Recognition of HypC by a nanobody

A protein surface that mixes acidic side chains with exposed hydrophobic ones makes competing demands. A binder has to cover the nonpolar groups without stranding carboxylates or backbone amides away from water and from hydrogen-bond partners. The bacterial probable hydrogenase accessory protein HypC presents such a site, built mostly from loops, and the binders ranked here are variants of one nanobody. All structures and effects on binding are computed, not measured.

HypC target: MCLAIPMRVTKVEGDPDDFTTNQIATVDVDGISKEIRLDIVDHWPSIGDYLIIHAGFAIHSLEPKEAERNLELLRELAASTPDELLYKIP

Starting nanobody: EVQLLESGGGEVQPGGSLRLSCAASGFTISSSIVSWYRQAPGKQREWVSTIQPFDRIQYAESVKGRFTISRDNAKNTLYLQMSSLRAEDTAVYYCAKHESYGDRPPMESPIYWGQGTLVTVKP

The predicted pose of the binder on its target:
């Protein structure tokens, strides 16, 4: 079972009002930083928000409260799922 | 097959209005990055406006406040409402679809172009 784990935004680049700028966010999971495209995200994120990511693109931007609820649900599912089927959940 | 067909171009007086349409097939406009570009005689093609998924909209400074990009998801059609037209807006207008790759900006990705529609603003 593959679950979408929200990843925390540490940096945002580009201008949401200018498509010609480089619209990216940097996310951090356990000290690993990745650049994620914001071209198709539902809402432009702020630092501290979380992103749901697919194939290098952010799809959804979540405020911290909503991300916490999602992370809690994922942890509950992980507790009931065999270890070999889990993503790493922060 | 990605296809884009522009229509609605024509002649107009300064200060006039036109609405351009771009009928799309082979992809879904609402989940794509689609743009209007224009090319005046003897000039390079220039970006005019983009609509990204979730109605994230941008405009070139030269058209801001005068042009409005929109789409009709049921008709899979992109629109450009042009108002307060000026002689410098005379150009062939192109509808465009940007490919989306997660490792590069859309401006560095392949672009599918329509055939263009001519807008002439009389001097």
């Amino acid at each position: 079972m593959c679950l979408a784990i929200p990843m925390r935004v540490t940096k945002v680049e580009g201008d949401p009002d200018d498509f010609t700028t480089n619209q990216i966010a940097t996310v951090d999971v356990d000290g690993i930083s990745k650049e994620i495209r914001l071209d198709i995200v539902d809402h432009w994120p702020s630092i501290g928000d979380y992103l749901i990511i697919h194939a290098g693109f952010a799809i959804h931007s979540l405020e911290p409260k909503e991300a916490e609820r999602n992370l809690e649900l994922l942890r509950e599912l992980a507790a009931s799922t065999p270890d070999e089927l889990l993503y790493k959940i922060p | 097959e990605v296809q884009l067909l522009e229509s609605g171009g024509g002649e107009v007086q300064p200060g006039g209005s036109l609405r351009l349409s771009c009928a799309a097939s082979g992809f879904t406009i609402s989940s794509s990055i689609v743009s209007w570009y224009r090319q005046a005689p003897g000039k390079q093609r220039e970006w005019v406006s983009t609509i990204q998924p979730f109605d994230r909209i941008q405009y070139a400074e030269s058209v801001k406040g005068r042009f409005t990009i929109s789409r009709d998801n049921a008709k899979n059609t992109l629109y450009l409402q042009m108002s307060s037209l000026r002689a410098e807006d005379t150009a062939v207008y192109y509808c465009a679809k940007h490919e989306s790759y997660g490792d590069r900006p859309p401006m560095e990705s392949p672009i599918y172009w329509g055939q263009g529609t001519l807008v002439t603003v009389k001097p």

Numbering runs sequentially along each chain and follows no antibody scheme. In the starting model, target F19 is surrounded by side chains from all three of the binder's complementarity-determining regions (CDRs). CDR2 also lies along target residues L38 to D42, while CDR3 reaches target F57. Each step alters the baseline, meaning the best design so far, and is compared with it.

The first step is I33W/P106M. Binder I33, in CDR1, rests against target F19 and I40, and binder P106, in CDR3, against target F19 and D39. The modelled interface deteriorates severely, and the pair is dropped. No reliable binding geometry emerges. Two larger side chains may crowd the space around target F19, although their effects cannot be separated.

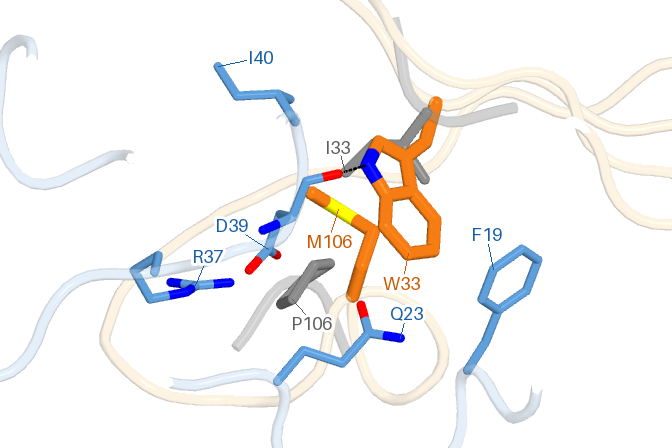
I33W/P106M beside target F19, Q23, R37, D39 and I40, with old side chains in gray, new ones in orange and target residues in blue. These views use one predicted model apiece and draw its polar contacts as dashes; the discussion ignores those that don't recur across predictions.

G102E places a side chain in CDR3 where glycine only grazes target R37, A55, G56 and F57. Predicted affinity increases, and G102E enters the baseline. The glutamate lies against target G56 and F57, and this added packing, perhaps with attraction to nearby target R37, may explain the gain. Contacts also shift elsewhere. Binder W47 gains target F19 and binder F54 gains target I59 and H60, whereas binder R56 loses hydrogen bonds to target Q23 and the D39 backbone, and binder Q58 leaves target D18.

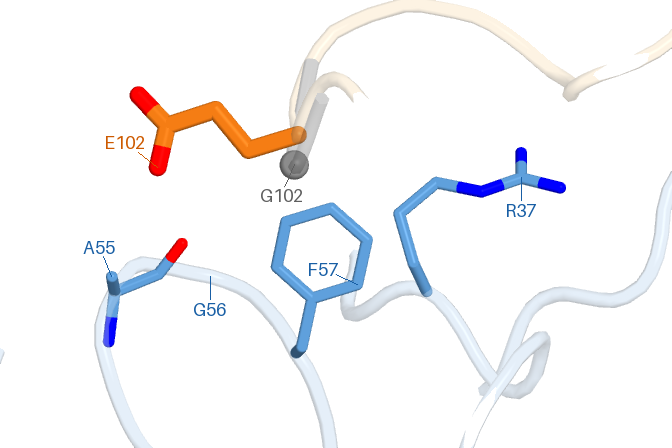
G102E with target R37, A55, G56 and F57.

T50D/F54I alters two CDR2 residues: T50, which touches target F19, and F54, which covers target D42, I59 and H60. The combination is predicted to be very damaging and is set aside, with no dependable pose to inspect. A carboxylate buried beside a phenyl ring would be costly to desolvate, and isoleucine lacks the flat face of phenylalanine, so either substitution could be responsible.

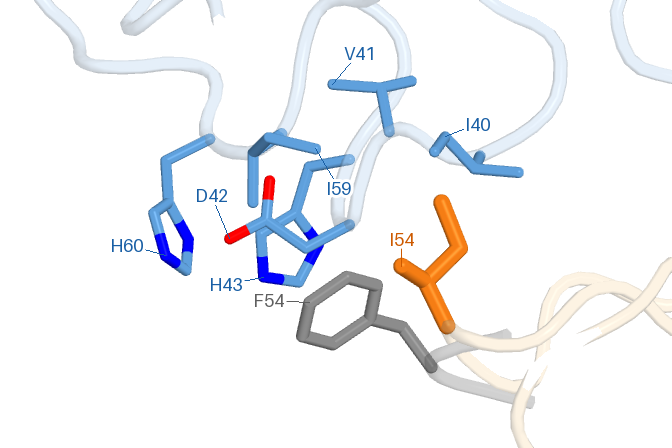
F54I overlaid on the baseline pose, near target I40 to H43, I59 and H60.

E102F exchanges the glutamate lying on target G56 and F57 for an aromatic residue. This variant is predicted to bind far more weakly, so glutamate stays. The nanobody can no longer be placed with confidence. Pairing one phenyl ring with another looks attractive, but the position may lack room for a rigid ring or may favor a polar tip.

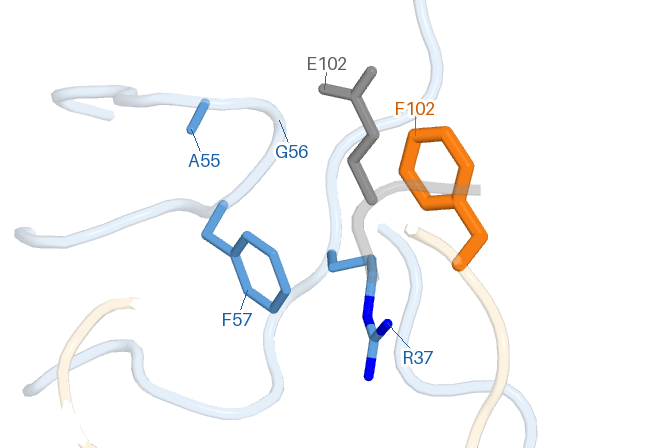
E102F with target R37, A55, G56 and F57.

Q58L/Y59S changes neighbors in CDR2. Binder Q58 contacts target P16, D17 and F19 and hydrogen-bonds to target Q23 and the F19 backbone, while binder Y59 only brushes target D17. Predicted affinity decreases sharply, and neither substitution is kept. The bound arrangement becomes uncertain. A leucine side chain cannot make the glutamine's hydrogen bonds, which is a plausible cause, though loss of the tyrosine may contribute.

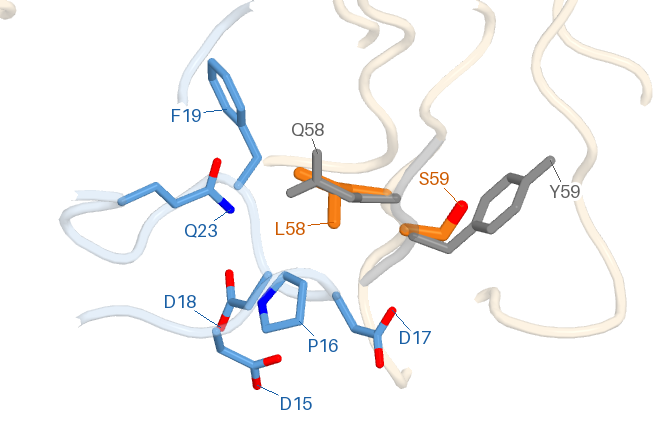
Q58L/Y59S overlaid on the baseline pose, near target D15 to F19 and Q23.

I33M replaces a branched side chain, in contact with target F19, D39 and I40 in this baseline, with a longer, unbranched one. The substitution is predicted to impair binding greatly, and isoleucine is retained. Modelling yields no trustworthy complex. Since both residues are hydrophobic, shape probably matters here as well as polarity.

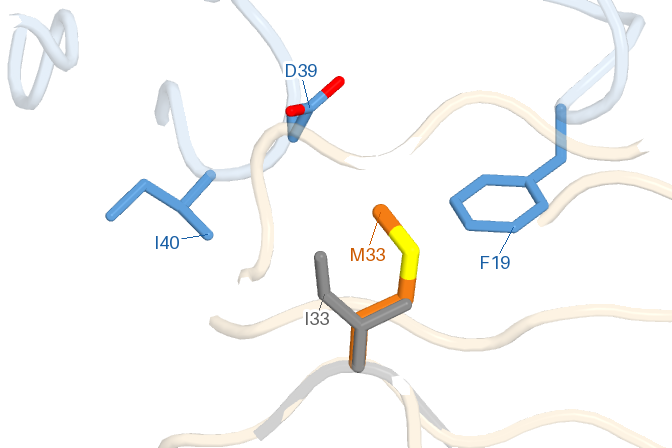
I33M overlaid on the baseline pose, near target F19, D39 and I40.

Y101T shortens a CDR3 residue that makes only glancing contact with target R37 and F57. The modelled interface deteriorates, and tyrosine remains. Threonine touches the same residues just as lightly, so the local contacts do not explain the result. Farther away, binder Q58 trades its hydrogen bond to the target F19 backbone for contact with target D18, which suggests an indirect effect on how the nanobody sits.

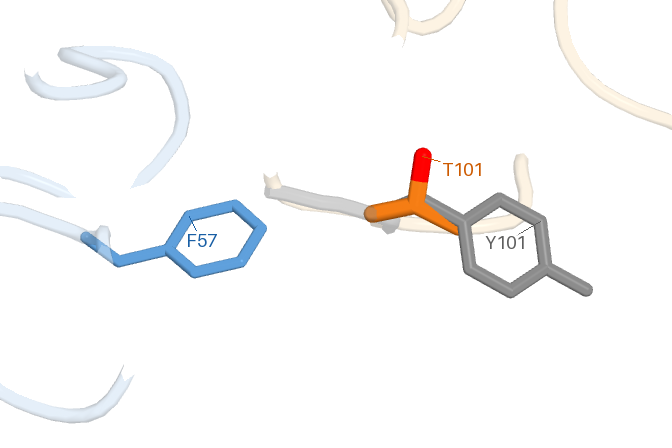
Y101T beside target F57.

F54A/E102F removes the CDR2 ring that covers target D42, I59 and H60 and puts a ring in place of the glutamate on target G56 and F57. The pair is predicted to be severely damaging and is discarded. No credible pose results. Because E102F alone has a similar outcome, this step says little about alanine at binder position 54.

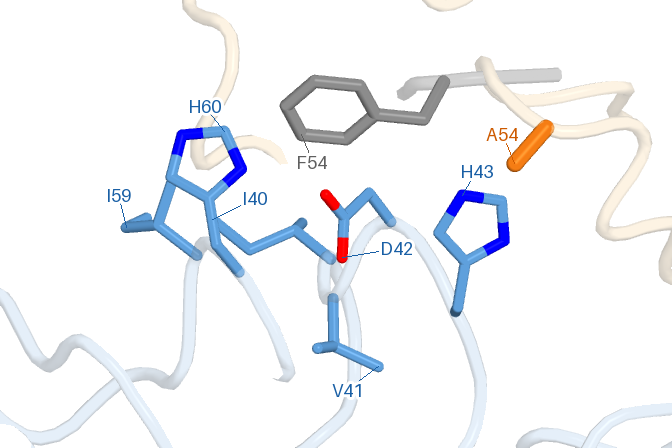
F54A with target I40 to H43, I59 and H60.

Q58R puts a long cationic side chain where glutamine meets target P16, D17, F19 and Q23. Predicted affinity decreases steeply, leaving the baseline unchanged, and the model settles on no clear binding mode. Although the target loop is rich in aspartate, opposite charge is evidently not enough. Arginine may be too long to fit so close to the loop's backbone.

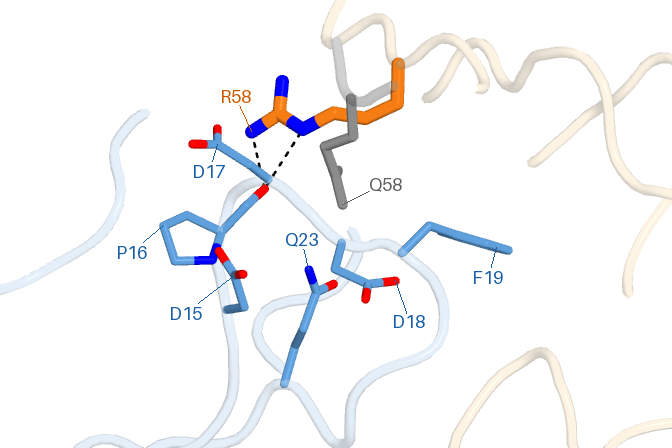
Q58R with target D15 to F19 and Q23.

T50V/R104Q swaps a hydroxyl for a methyl on the threonine touching target F19 and neutralizes a CDR3 arginine that scarcely reaches target R37. Together they are predicted to impair binding strongly, and both are dropped. The new contacts cannot be assigned reliably, and the old ones offer no clear explanation. The hydroxyl or the arginine might help to hold the binder's own loops in shape.

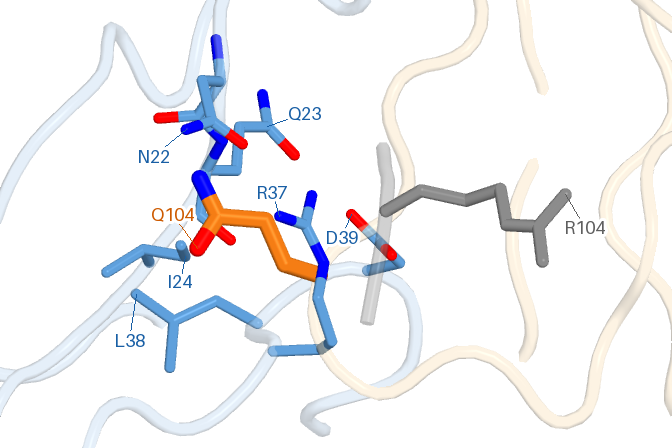
R104Q overlaid on the baseline pose, near target N22 to I24 and R37 to D39.

R56L replaces the CDR2 arginine that hydrogen-bonds to the backbone of target L38 and leans on target V41. The modelled interface deteriorates drastically, so arginine stays. The variant has no well-defined position on HypC. Leucine could supply nonpolar contact but has no side-chain donor for a backbone carbonyl, and that loss, with the loss of positive charge near an acidic surface, is a likely cause.

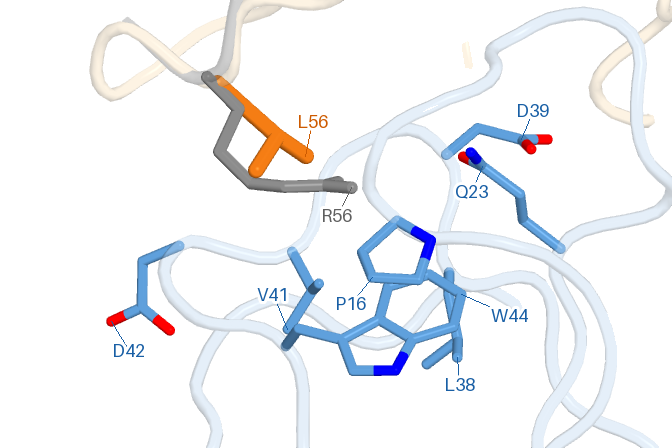
R56L overlaid on the baseline pose, near target P16, Q23, L38, D39, V41, D42 and W44.

In P105L/M107G, the original CDR3 proline touches target N22, and the methionine lies against target F19 and T20. The variant is predicted to bind much more weakly and is not carried forward. Its docking is unresolved. Glycine would uncover part of target F19, and both substitutions could loosen CDR3, so neither can be singled out.

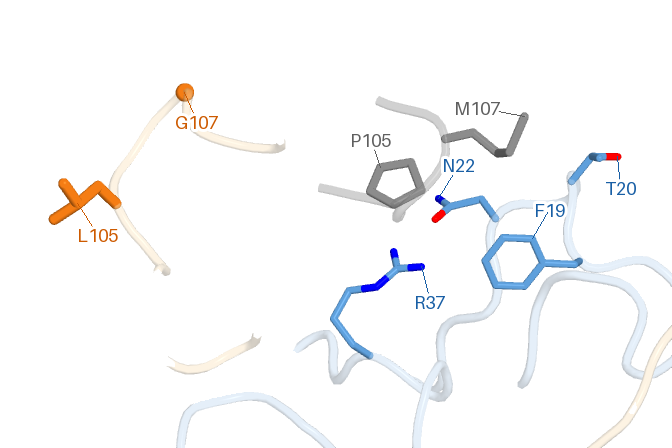
P105L/M107G overlaid on the baseline pose, near target F19, T20, N22 and R37.

Q58S shortens the glutamine that contacts target P16, D17 and F19 and hydrogen-bonds to target Q23 and the F19 backbone. The substitution is predicted to be advantageous and joins G102E in the baseline. Serine hydrogen-bonds to the backbone of target D17, D18 and F19 and nestles against D18 and F19. A small hydroxyl-bearing residue can probably fit this loop in a way that arginine or leucine cannot. Binder R56 also regains its bond to the target D39 backbone and contacts target P16 and W44, while binder F54 leaves target I59 and H60 and binder P105 leaves target N22.

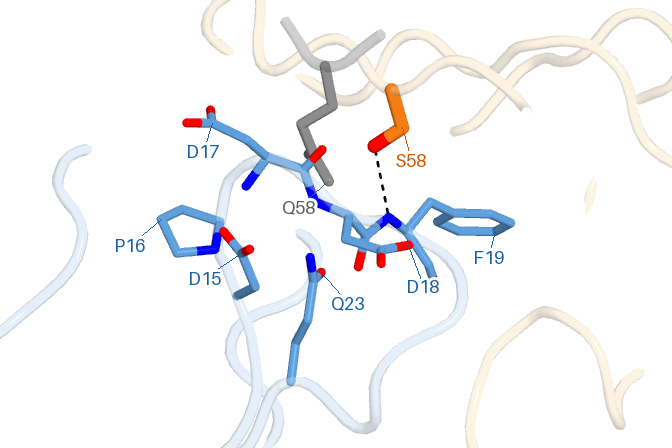
Q58S with target D15 to F19 and Q23.

E102L replaces the glutamate on target G56 and F57 with a nonpolar residue of similar size. Predicted affinity decreases, and glutamate is kept. Leucine touches the same target residues, so packing partners alone do not account for the difference. Taken with E102F, the result suggests that the carboxylate itself helps, possibly through solvation or the nearby charge of target R37.

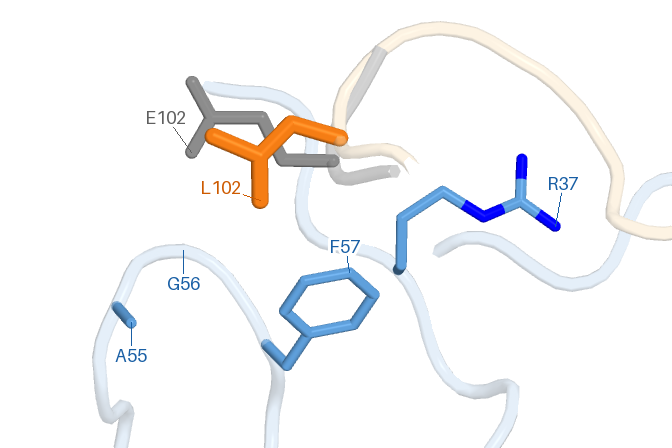
E102L with target R37, A55, G56 and F57.

S100L/D103G changes a CDR3 serine that touches target F57 and an aspartate with no persistent target contact. The modelled interface improves, and both substitutions pass into the baseline. Leucine spans target I40 and F57, while binder E102 gains target A55 and binder P105 gains target R37. Bridging two hydrophobic side chains is a plausible source of the benefit, but the glycine may also help by removing a charge or letting the loop adjust.

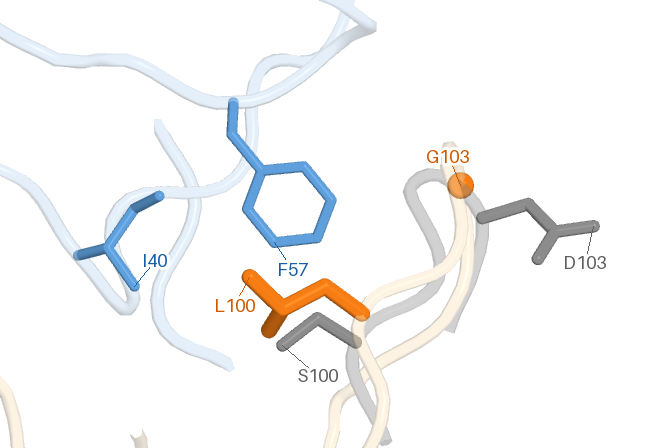
S100L/D103G with target I40 and F57.

I33M is now applied to this baseline, in which the isoleucine contacts target F19 and I40. The variant is predicted to bind more weakly and is rejected, though the penalty is smaller than before. Methionine keeps target F19 but touches D39 in place of I40. Binder P105 also loses target R37, and binder M107 loses target T20. The branched isoleucine appears better shaped for the space between the two hydrophobic target residues.

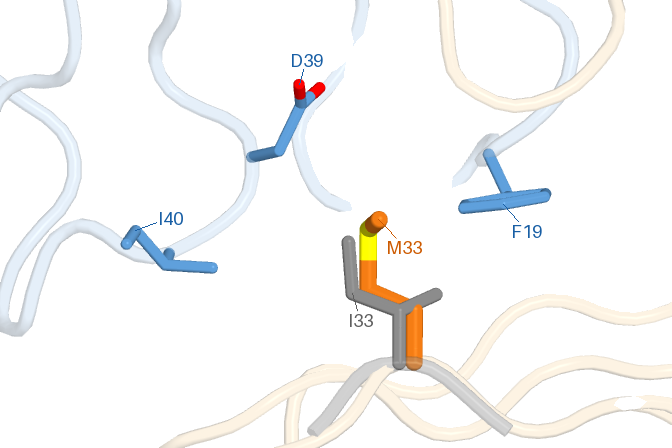
I33M with target F19, D39 and I40.

L100I/P106D alters the leucine spanning target I40 and F57 and the proline lying on target F19 and D39. The pair is predicted to be highly damaging, and the baseline stands. Isoleucine keeps the leucine's partners, but aspartate makes no lasting contact with HypC. Binder E102, P105 and M107 lose target G56, R37 and F19, respectively. This pattern points toward P106D, which removes a rigid ring and brings a like charge near target D39, although the step does not isolate it.

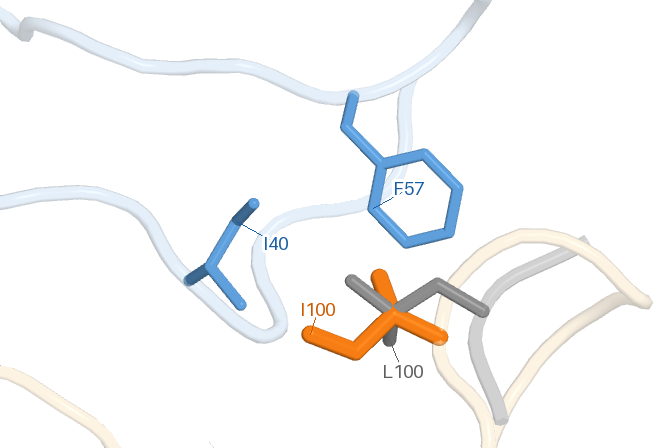
L100I with target I40 and F57.

The best design of the series carries Q58S/S100L/G102E/D103G. It is predicted to bind much more tightly than the starting nanobody, and its interface is modelled with confidence.

Final nanobody: EVQLLESGGGEVQPGGSLRLSCAASGFTISSSIVSWYRQAPGKQREWVSTIQPFDRISYAESVKGRFTISRDNAKNTLYLQMSSLRAEDTAVYYCAKHELYEGRPPMESPIYWGQGTLVTVKP

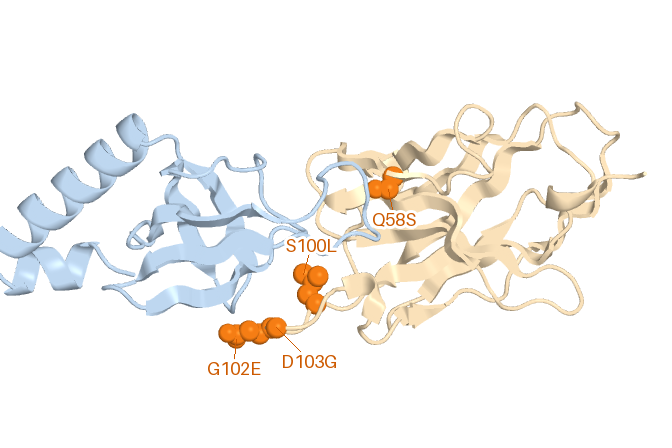
The whole final complex, with HypC in pale blue, the nanobody in pale orange and the side chains that differ from the start as orange spheres.

The predictions favor a close-fitting, largely uncharged enclosure for target F19, formed by binder I33, W47, T50, Q52, H98, P106 and M107. Beside it they favor hydrophobic cover for target I40 and F57, with a branched isoleucine at binder position 33 and leucine at 100, the latter supported only in company with glycine at 103. Binder P53 and F54 extend the cover along target I40 to D42.

The favored polar contacts are directed largely at the target's backbone. Binder position 58 suits a small serine against target D17 to F19, position 56 an arginine that reaches the backbone of target L38 and D39, and position 52 holds a glutamine bonded to target Q23 and the D39 backbone. At binder position 102, glutamate is preferred to glycine, leucine or phenylalanine, and at 101 tyrosine is preferred to threonine despite its light contact. The predictions argue against a longer side chain at binder position 33, leucine at 56, and arginine at 58 even though the facing loop is acidic. On the less certain evidence of paired substitutions, they also disfavor carboxylates or gaps in the enclosure around target F19.